# Designing a nanobody against RimM

The target is ribosome maturation factor RimM from Desulfococcus.

Target sequence: MKEEACFIIGKIIGVHGVRGNLKLYPHIESMALLEPGVTVYVGNPENTGATYAIRWAKPHHRTILLALDNVTDRDTAEALVGNDVFTEKSRLPVLEEGHYYWADLIGLAVRTTAFRELGIIASIFRTGSNDVYVIRDGKSEMLIPALASVVKNVDLKHGTMTVDLPEGLIPRD

Starting nanobody, numbered sequentially rather than by an antibody scheme: QVQLVESGGGLVQAEGSLRLSCLVSGDTGIIDAMGWYRQAPGKQREFVARINKFGRTYYADSVRGRFTISKDNSKKTLYLQMGSLQPEDTAVYYCRLYGRDLYWGQGTQVTVSS

Predicted complex (target, then binder):
Amino acid sequence: MKEEACFIIGKIIGVHGVRGNLKLYPHIESMALLEPGVTVYVGNPENTGATYAIRWAKPHHRTILLALDNVTDRDTAEALVGNDVFTEKSRLPVLEEGHYYWADLIGLAVRTTAFRELGIIASIFRTGSNDVYVIRDGKSEMLIPALASVVKNVDLKHGTMTVDLPEGLIPRD
Amino acid sequence: QVQLVESGGGLVQAEGSLRLSCLVSGDTGIIDAMGWYRQAPGKQREFVARINKFGRTYYADSVRGRFTISKDNSKKTLYLQMGSLQPEDTAVYYCRLYGRDLYWGQGTQVTVSS
């Protein structure tokens, strides 16, 4: 039982409606891991989580609405809030070069091509046109668009990302 | 007040093992990541390993395959299991936390004799 063998799909942050639907904060770009019939764990990746089959999943604003088998009322759904939804890494699709799971990007140390340290990726959100990386350096925050012209290298082995920033995006404070 | 207290350092012979611990206390806010850095005499502090809030791990090339970073959220403790230690691993090892702010521990000495 190895924690590094688990892949977190997202975190349950709330409930939606009265039929047991969940609000999932996603750590993935693709809905492929959330198709009907797919089995996921819900709980803490450090411990064995309970297993659920997905009934359906739909994008909803910046979250995913998630319906799980046997989670059909509000009380049952509320008991799951705060838990992670995860799977074993062996079940993950292999992504094409240049595409990354968000959970692999969180915690990367970000630096410029001139080796200026900017902080770590603390969170990611999607706009209509691209993902945005939220880089934190203590209490300071910087937003970096996930564009090929900006993101020059991602090294998941060493946990780094190198960016080429226009002068107007250099952090202050 | 946030405190990071490292322990588990000491003197060990080459090829030996040590397990470092870092106990976290205080209100850290959401912890985005935690890690280990080290500083040998006369050298700059260098990255060793980092683990994010989702359990993804990252390592320096010099330690990959020999060191394992892990955490126990229930005990608020970060670990570094160090195996196959070499004299080049001799350094003060520091715990790092990326939370509401950036925090460092005081460090624990690891000395590897040949």
């Amino acid at each position: 039982m190895k924690e590094e063998a688990c892949f977190i799909i997202g975190k349950i942050i709330g409930v939606h409606g009265v039929r047991g639907n969940l609000k999932l904060y996603p750590h993935i770009e693709s809905m492929a891991l959330l198709e009907p019939g797919v089995t996921v764990y819900v709980g803490n990746p450090e411990n064995t989580g309970a297993t659920y089959a997905i009934r359906w999943a739909k994008p909803h604003h910046r979250t995913i609405l998630l319906a799980l088998d046997n989670v059909t009322d509000r009380d049952t759904a509320e008991a799951l809030v705060g838990n992670d939804v995860f799977t074993e890494k062996s079940r993950l699709p292999v992504l094409e070069e240049g595409h990354y799971y968000w959970a692999d990007l969180i915690g990367l140390a970000v630096r410029t091509t001139a080796f200026r340290e900017l902080g770590i990726i603390a969170s990611i959100f999607r706009t209509g046109s691209n993902d945005v990386y939220v880089i934190r350096d203590g209490k300071s925050e910087m937003l970096i668009p996930a564009l090929a012209s900006v993101v020059k290298n991602v090294d998941l082995k060493h946990g780094t990302m190198t960016v080429d920033l226009p002068e107007g995006l250099i952090p202050r404070d | 007040q946030v405190q990071l207290v490292e322990s588990g350092g000491g003197l060990v012979q080459a090829e030996g093992s040590l397990r470092l611990s870092c106990l976290v206390s205080g209100d850290t806010g959401i912890i985005d990541a935690m890690g280990w850095y080290r500083q040998a005499p006369g050298k700059q502090r260098e990255f060793v390993a980092r683990i994010n809030k989702f359990g993804r791990t990252y390592y320096a090339d010099s330690v990959r395959g020999r060191f394992t970073i892990s955490k126990d959220n229930s005990k608020k403790t970060l670990y570094l299991q160090m195996g196959s230690l070499q004299p080049e691993d001799t350094a003060v090892y520091y715990c790092r936390l990326y939370g509401r702010d950036l925090y460092w521990g005081q460090g624990t000495q690891v000395t590897v004799s040949s």

Every structure and binding outcome described here is a computational prediction, not a measurement.

## CDR1 and the CDR2 face

What happens when the nanobody takes D32S in CDR1 together with F54R in CDR2?

Predicted binding is greatly reduced, so the starting design remains the baseline. Its Asp32 rests against target Ala122, and its Phe54 against target Ile8, His27, Ala103 and Ile106. The variant cannot be placed reliably. A charged arginine probably suits that largely nonpolar patch poorly, but the trial does not separate the swaps.

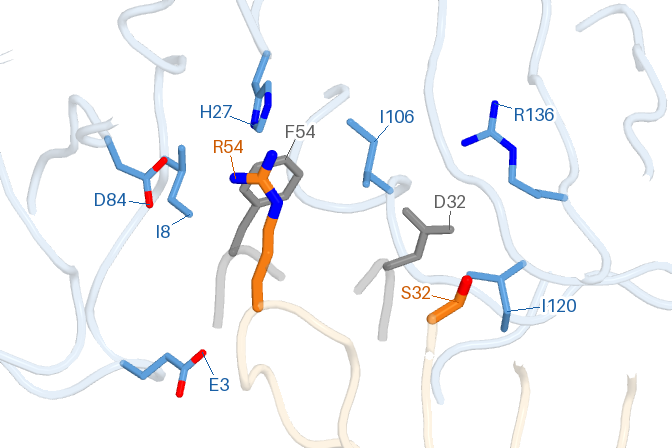
D32S and F54R, with old side chains in gray, new ones in orange, and target residues including Ile8, His27, Ile106 and Ile120 in blue. Dashes in these pictures mark polar contacts in a single prediction; the text counts only contacts that most of the models share.

How does the CDR1 swap D32V fare on its own?

It is predicted to strengthen binding and becomes the baseline. Aspartate touches only target Ala122, whereas valine also reaches Ile120, suggesting that a small hydrophobic side chain fits this surface better. Elsewhere, binder Gly99 gains a backbone hydrogen bond to target Arg136, while binder Leu102 loses contact with target Asp137.

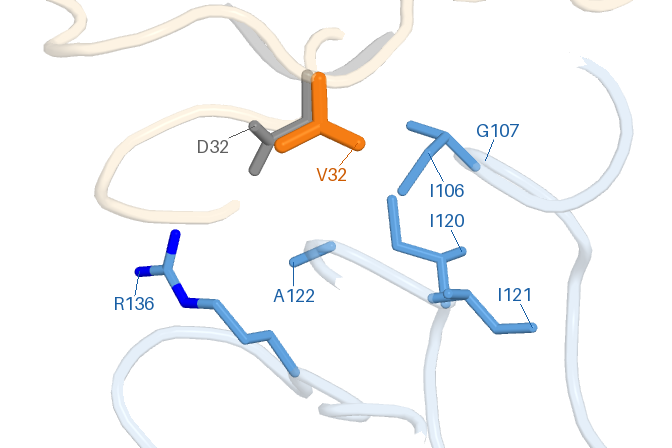
D32V with target Ile120, Ile121, Ala122 and Arg136.

What does R50K, exchanging one positive side chain for another in CDR2, do?

The variant is less likely to bind, by the model, and Arg50 stays. The binder's arginine hydrogen-bonds to the backbone of target Gly159. Lysine keeps that bond and adds one to the target's Gly107 backbone, so the contacts do not explain the decline.

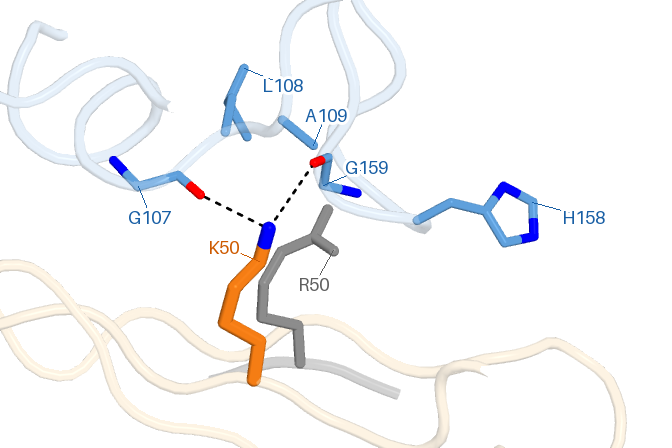
R50K with target Gly107, Leu108 and Gly159.

How does the CDR2 pair R50Q and G55R compare with the baseline?

It is expected to reduce affinity sharply and is dropped. In the baseline, Arg50 bonds to the target's Gly159 backbone and Gly55 only grazes target Glu4 and Lys89. No dependable complex emerges for the variant. Glutamine's shorter reach or the bulk added at the glycine could be responsible.

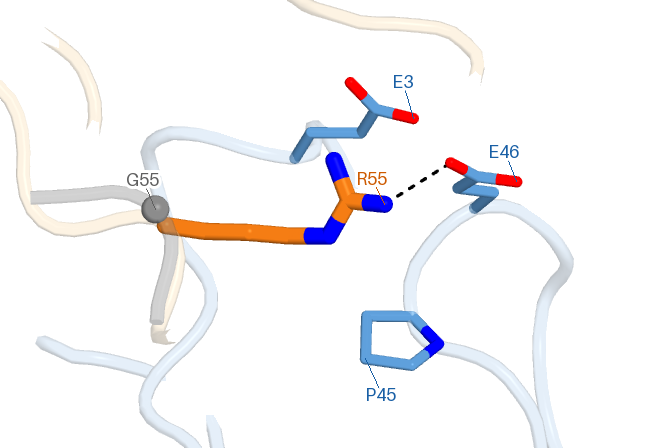
G55R with target Glu3, Pro45 and Glu46.

What follows from combining N52W in CDR2 with R100S in CDR3?

The pair is predicted to diminish binding severely, and neither swap is kept. Binder Asn52 hydrogen-bonds to the backbone of target Ala103 and Ile106, while binder Arg100 uses its own backbone to bond to target Arg136. The variant's placement is uncertain. Tryptophan may be too large to replace the compact amide, though its effect is not isolated.

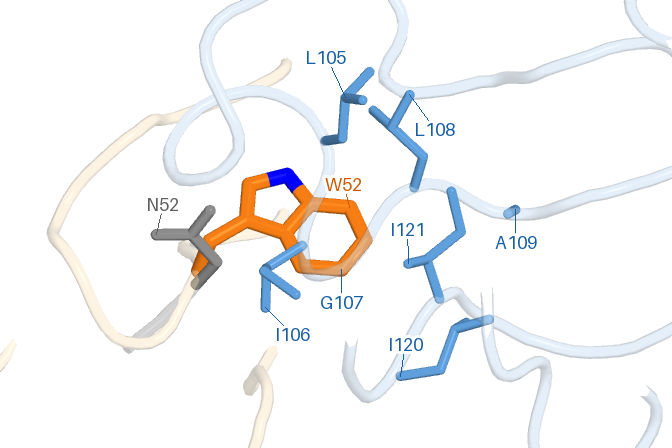
N52W, with the variant laid onto the baseline's pose, near target Ile106, Gly107 and Ile120.

What is the effect of R56M, which puts an uncharged, flexible side chain in CDR2?

Predicted binding is essentially unchanged, and the baseline keeps Arg56. The salt bridge to target Asp104 disappears, and methionine lies against target Phe7 and Lys89 instead. Binder Tyr58 also gains a hydrogen bond to the target's Ile106 backbone. These new contacts may offset the lost charge pair.

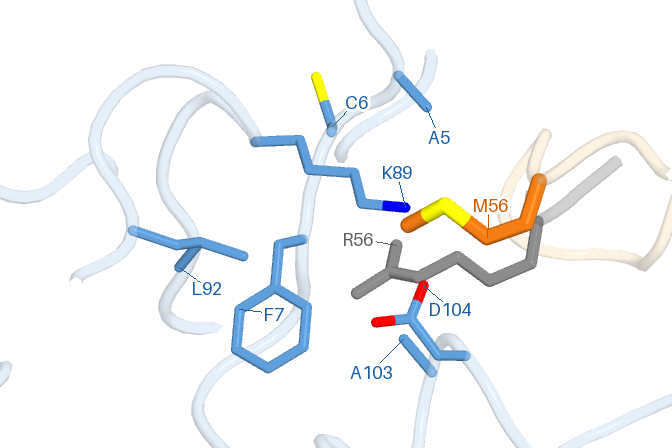
R56M with target Phe7, Lys89 and Asp104.

## Aromatic contacts and the surface around target Gly159

How does the nanobody respond to F54P in CDR2 plus Y98N in CDR3?

It is far less likely to bind, by the model, so the baseline stands. Binder Phe54 covers target His27, Ala103 and Ile106, and binder Tyr98 leans on target Ile120. With both rings gone, no convincing bound arrangement is found. Lost hydrophobic packing is a plausible cause, and proline may also distort the loop.

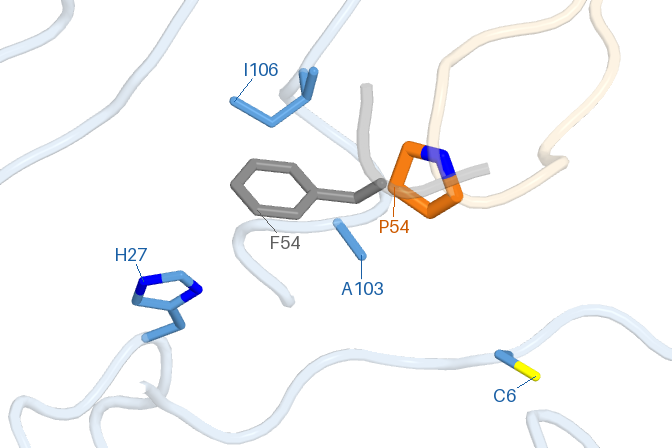
F54P with target His27, Ala103 and Ile106.

What comes of pairing V32Q in CDR1 with Y58F in CDR2?

Predicted binding is reduced, and the pair is set aside. Glutamine keeps valine's contact with target Ala122 but loses Ile120. Phenylalanine preserves tyrosine's packing against target Leu108, Leu156, His158 and Gly159, but has no hydroxyl to bond to the Asp104 backbone. The bond from binder Gly99 to target Arg136 also goes, and any of these losses could matter.

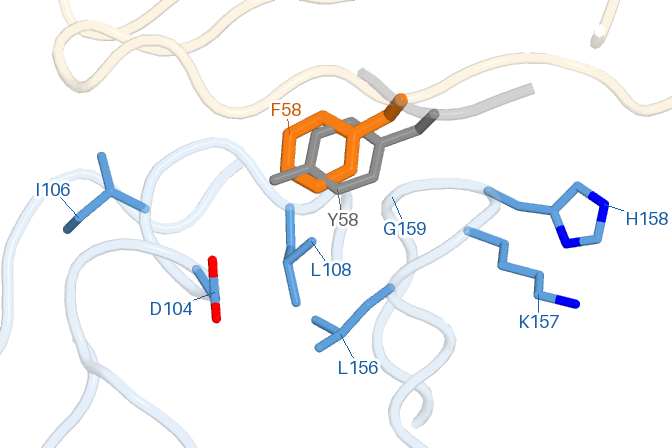
Y58F with target Asp104, Leu108, Leu156 and His158.

What does an aromatic ring do when R50Y introduces it into CDR2?

This swap is predicted to weaken binding greatly and is not retained. Arginine's hydrogen bond to the target's Gly159 backbone has no clear counterpart, because the variant's position is unresolved. Together with the lysine trial, this suggests that the site prefers arginine's long reach and flat, hydrogen-bond-donating tip.

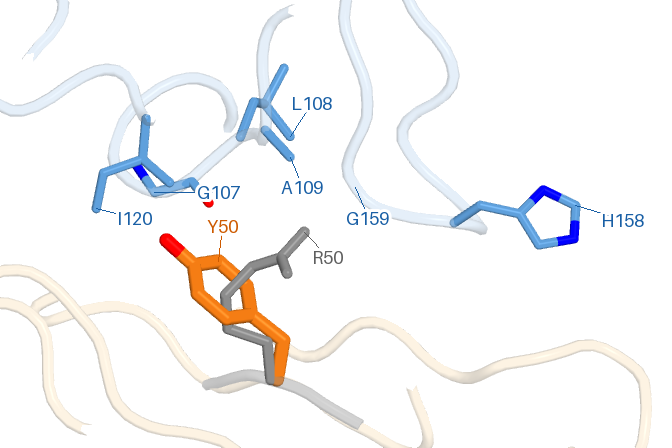
R50Y, with the variant laid onto the baseline's pose, near target Gly107, Ala109 and Gly159.

## The CDR3 edge and the CDR2 flank

What happens when L102N makes a CDR3 residue polar?

Predicted binding is improved, and the swap joins D32V in the baseline. Leucine simply rests against target Gly138. Asparagine, similar in size, keeps that contact and hydrogen-bonds to target Asp137 and the Gly138 backbone. Its amide appears better matched to this polar edge of the target.

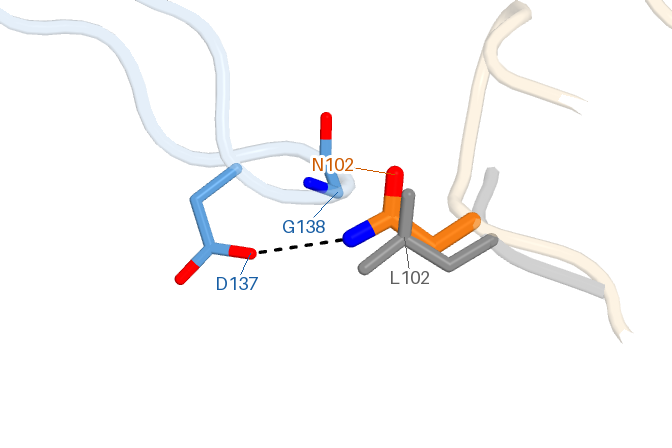
L102N with target Asp137 and Gly138.

How do the CDR2 swaps K53V and Y59N perform together?

They are expected to reduce affinity substantially, leaving the baseline as it is. Binder residue 53 only brushes target Ile106, whether lysine or valine. Binder Tyr59 makes a backbone-to-backbone hydrogen bond with target Lys157, whereas asparagine merely skims Lys157 and Hisat position 158. The original side chains may help hold the loop in shape, but so small a contact change does not fully explain so large a drop.

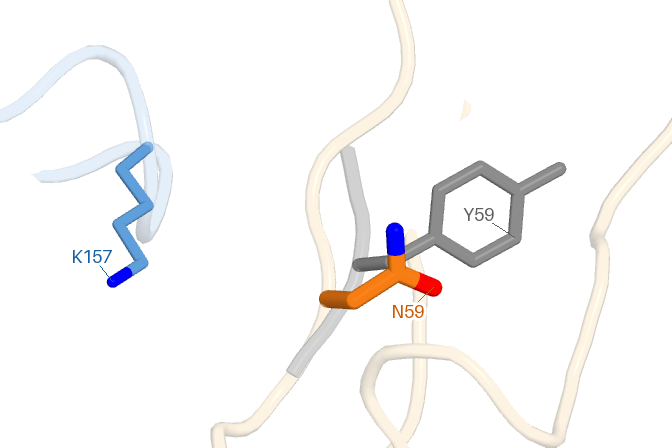
Y59N with target Lys157.

Where does the CDR2 swap R56Y leave the design?

It is predicted to diminish binding, so Arg56 remains. Tyrosine contacts target Lys89, Ala103 and Asp104 and hydrogen-bonds to the Cys6 backbone, but cannot form the salt bridge with Asp104. Methionine loses that bridge at no evident cost, so charge alone is an incomplete explanation. The rigid ring may be harder to accommodate than a flexible chain.

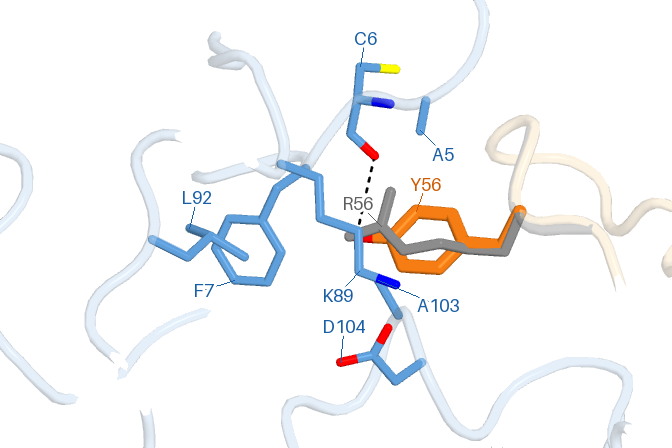
R56Y, with the old binder laid onto the new pose, near target Cys6, Lys89, Ala103 and Asp104.

What results from Y58W in CDR2 combined with R100K in CDR3?

The pair is predicted to boost binding, and both swaps enter the baseline. Tryptophan trades tyrosine's hydrogen bond to the target's Asp104 backbone for one to the Leu156 backbone, and lies across target Gly107, Leu108, His158 and Gly159. Binder Arg56 also gains a bond to that Leu156 backbone, while binder Tyr59 loses its bond to target Lys157, which is therefore apparently dispensable. Binder residue 100 stays on the fringe. The contacts point toward the larger ring, but neither swap is tested alone.

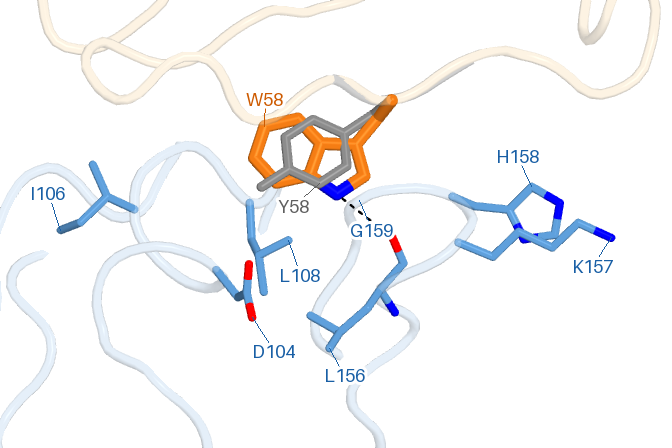
Y58W, with the old binder laid onto the new pose, near target Asp104, Leu108, Leu156 and Gly159.

What does W58L do at that same CDR2 position?

Predicted binding falls steeply, and Trp58 is retained. The leucine variant has no trustworthy placement on the target. Leucine is hydrophobic, but it lacks both the broad face that covers target Leu108 and His158 and a side-chain donor for the Leu156 backbone. Hydrophobicity alone therefore seems insufficient here.

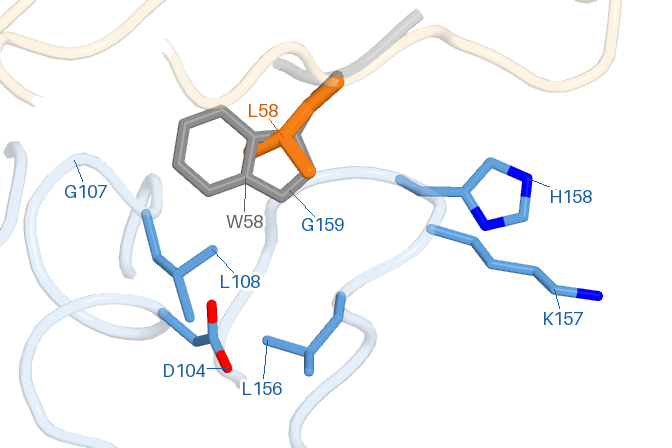
W58L with target Gly107, Leu108, Leu156 and His158.

## Around target Arg136 and the interface rim

What is the effect of adding a side chain in CDR3 through G99K?

The variant is much less likely to bind, by the model, and is discarded. Glycine's backbone hydrogen-bonds to target Arg136, whereas lysine makes no consistent target contact. Binder Asp101 also loses touch with target Gly138. The loop may need glycine's conformational freedom, or the new positive charge may be repelled by the target's arginine.

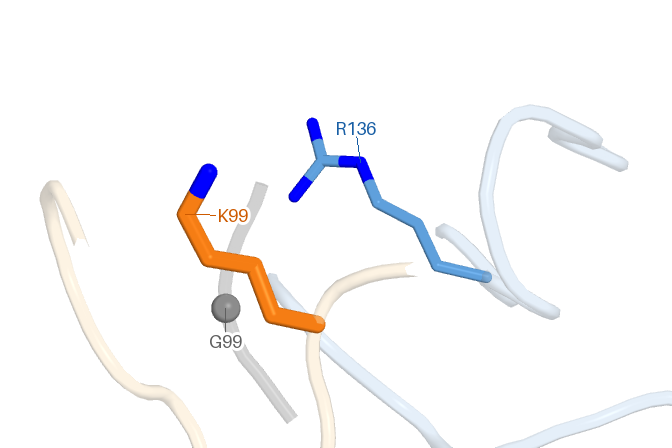
G99K with target Arg136.

How do V32L in CDR1 and G99L in CDR3 fare as a pair?

They are predicted to weaken binding drastically, so the baseline holds. Its Val32 sits against target Ile120 and Ala122, and its Gly99 bonds to target Arg136, but the variant yields no reliable complex for comparison. An uncharged replacement faring badly fits a need for glycine at binder position 99, although the larger side chain at 32 may contribute.

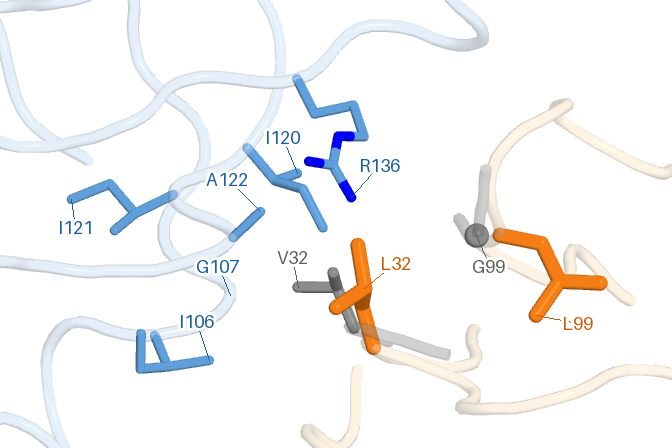
V32L and G99L with target Ile120, Ala122 and Arg136.

What happens when T57G removes a CDR2 side chain?

Predicted binding is about the same, and the baseline keeps Thr57. Neither residue makes a lasting contact with the target, which may explain the tolerance. Elsewhere, binder Phe54 picks up target Ile8 and binder Asn73 bonds to target Glu3, while binder Asp101 loses target Gly138.

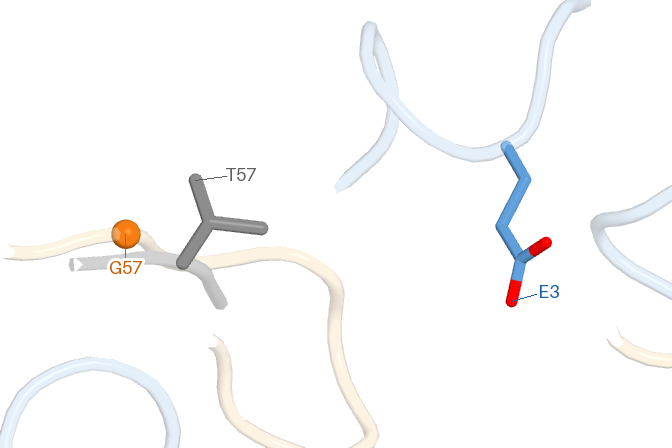
T57G with target Glu3.

## The interface as a whole

The best design carries D32V, Y58W, R100K and L102N. Its predicted binding is greatly improved over the start, and its interface is modelled with confidence.

Final sequence: QVQLVESGGGLVQAEGSLRLSCLVSGDTGIIVAMGWYRQAPGKQREFVARINKFGRTWYADSVRGRFTISKDNSKKTLYLQMGSLQPEDTAVYYCRLYGKDNYWGQGTQVTVSS

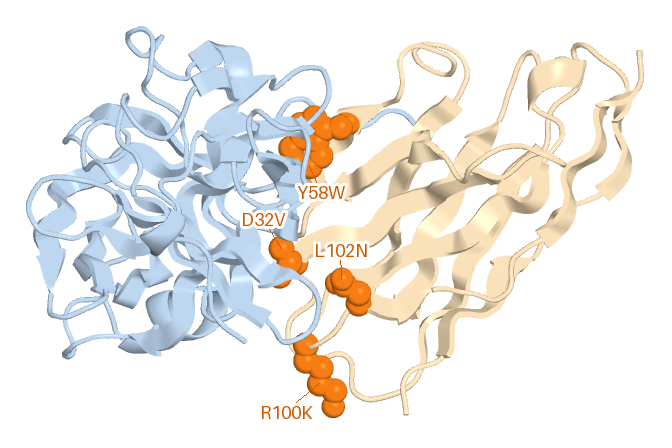
The final complex, with the target pale blue, the binder pale orange and the side chains that differ from the start as orange spheres.

The predictions favor a CDR2 that combines aromatic packing with hydrogen bonds to RimM's backbone. Binder Arg50 bonds to target Gly107 and Gly159, and the compact Asn52 to target Ala103 and Ile106. Binder Phe54 covers the patch around target Ile106, while position 58 suits a large aromatic that can donate a hydrogen bond. Binder Arg56 pairs with target Asp104, though flexible methionine does about as well.

In the binder's other loops, the predictions favor a small hydrophobic residue at 32, with Tyr98 retained, against target Ile120. They also favor glycine at 99 beside target Arg136, and an amide at 102 facing target Asp137.

The swaps they disfavor individually are lysine or tyrosine at binder position 50, tyrosine at 56, leucine at 58 and lysine at 99. Replacing binder Asn52, Phe54, Tyr59 or Tyr98 also looks risky, although that evidence comes only from paired swaps.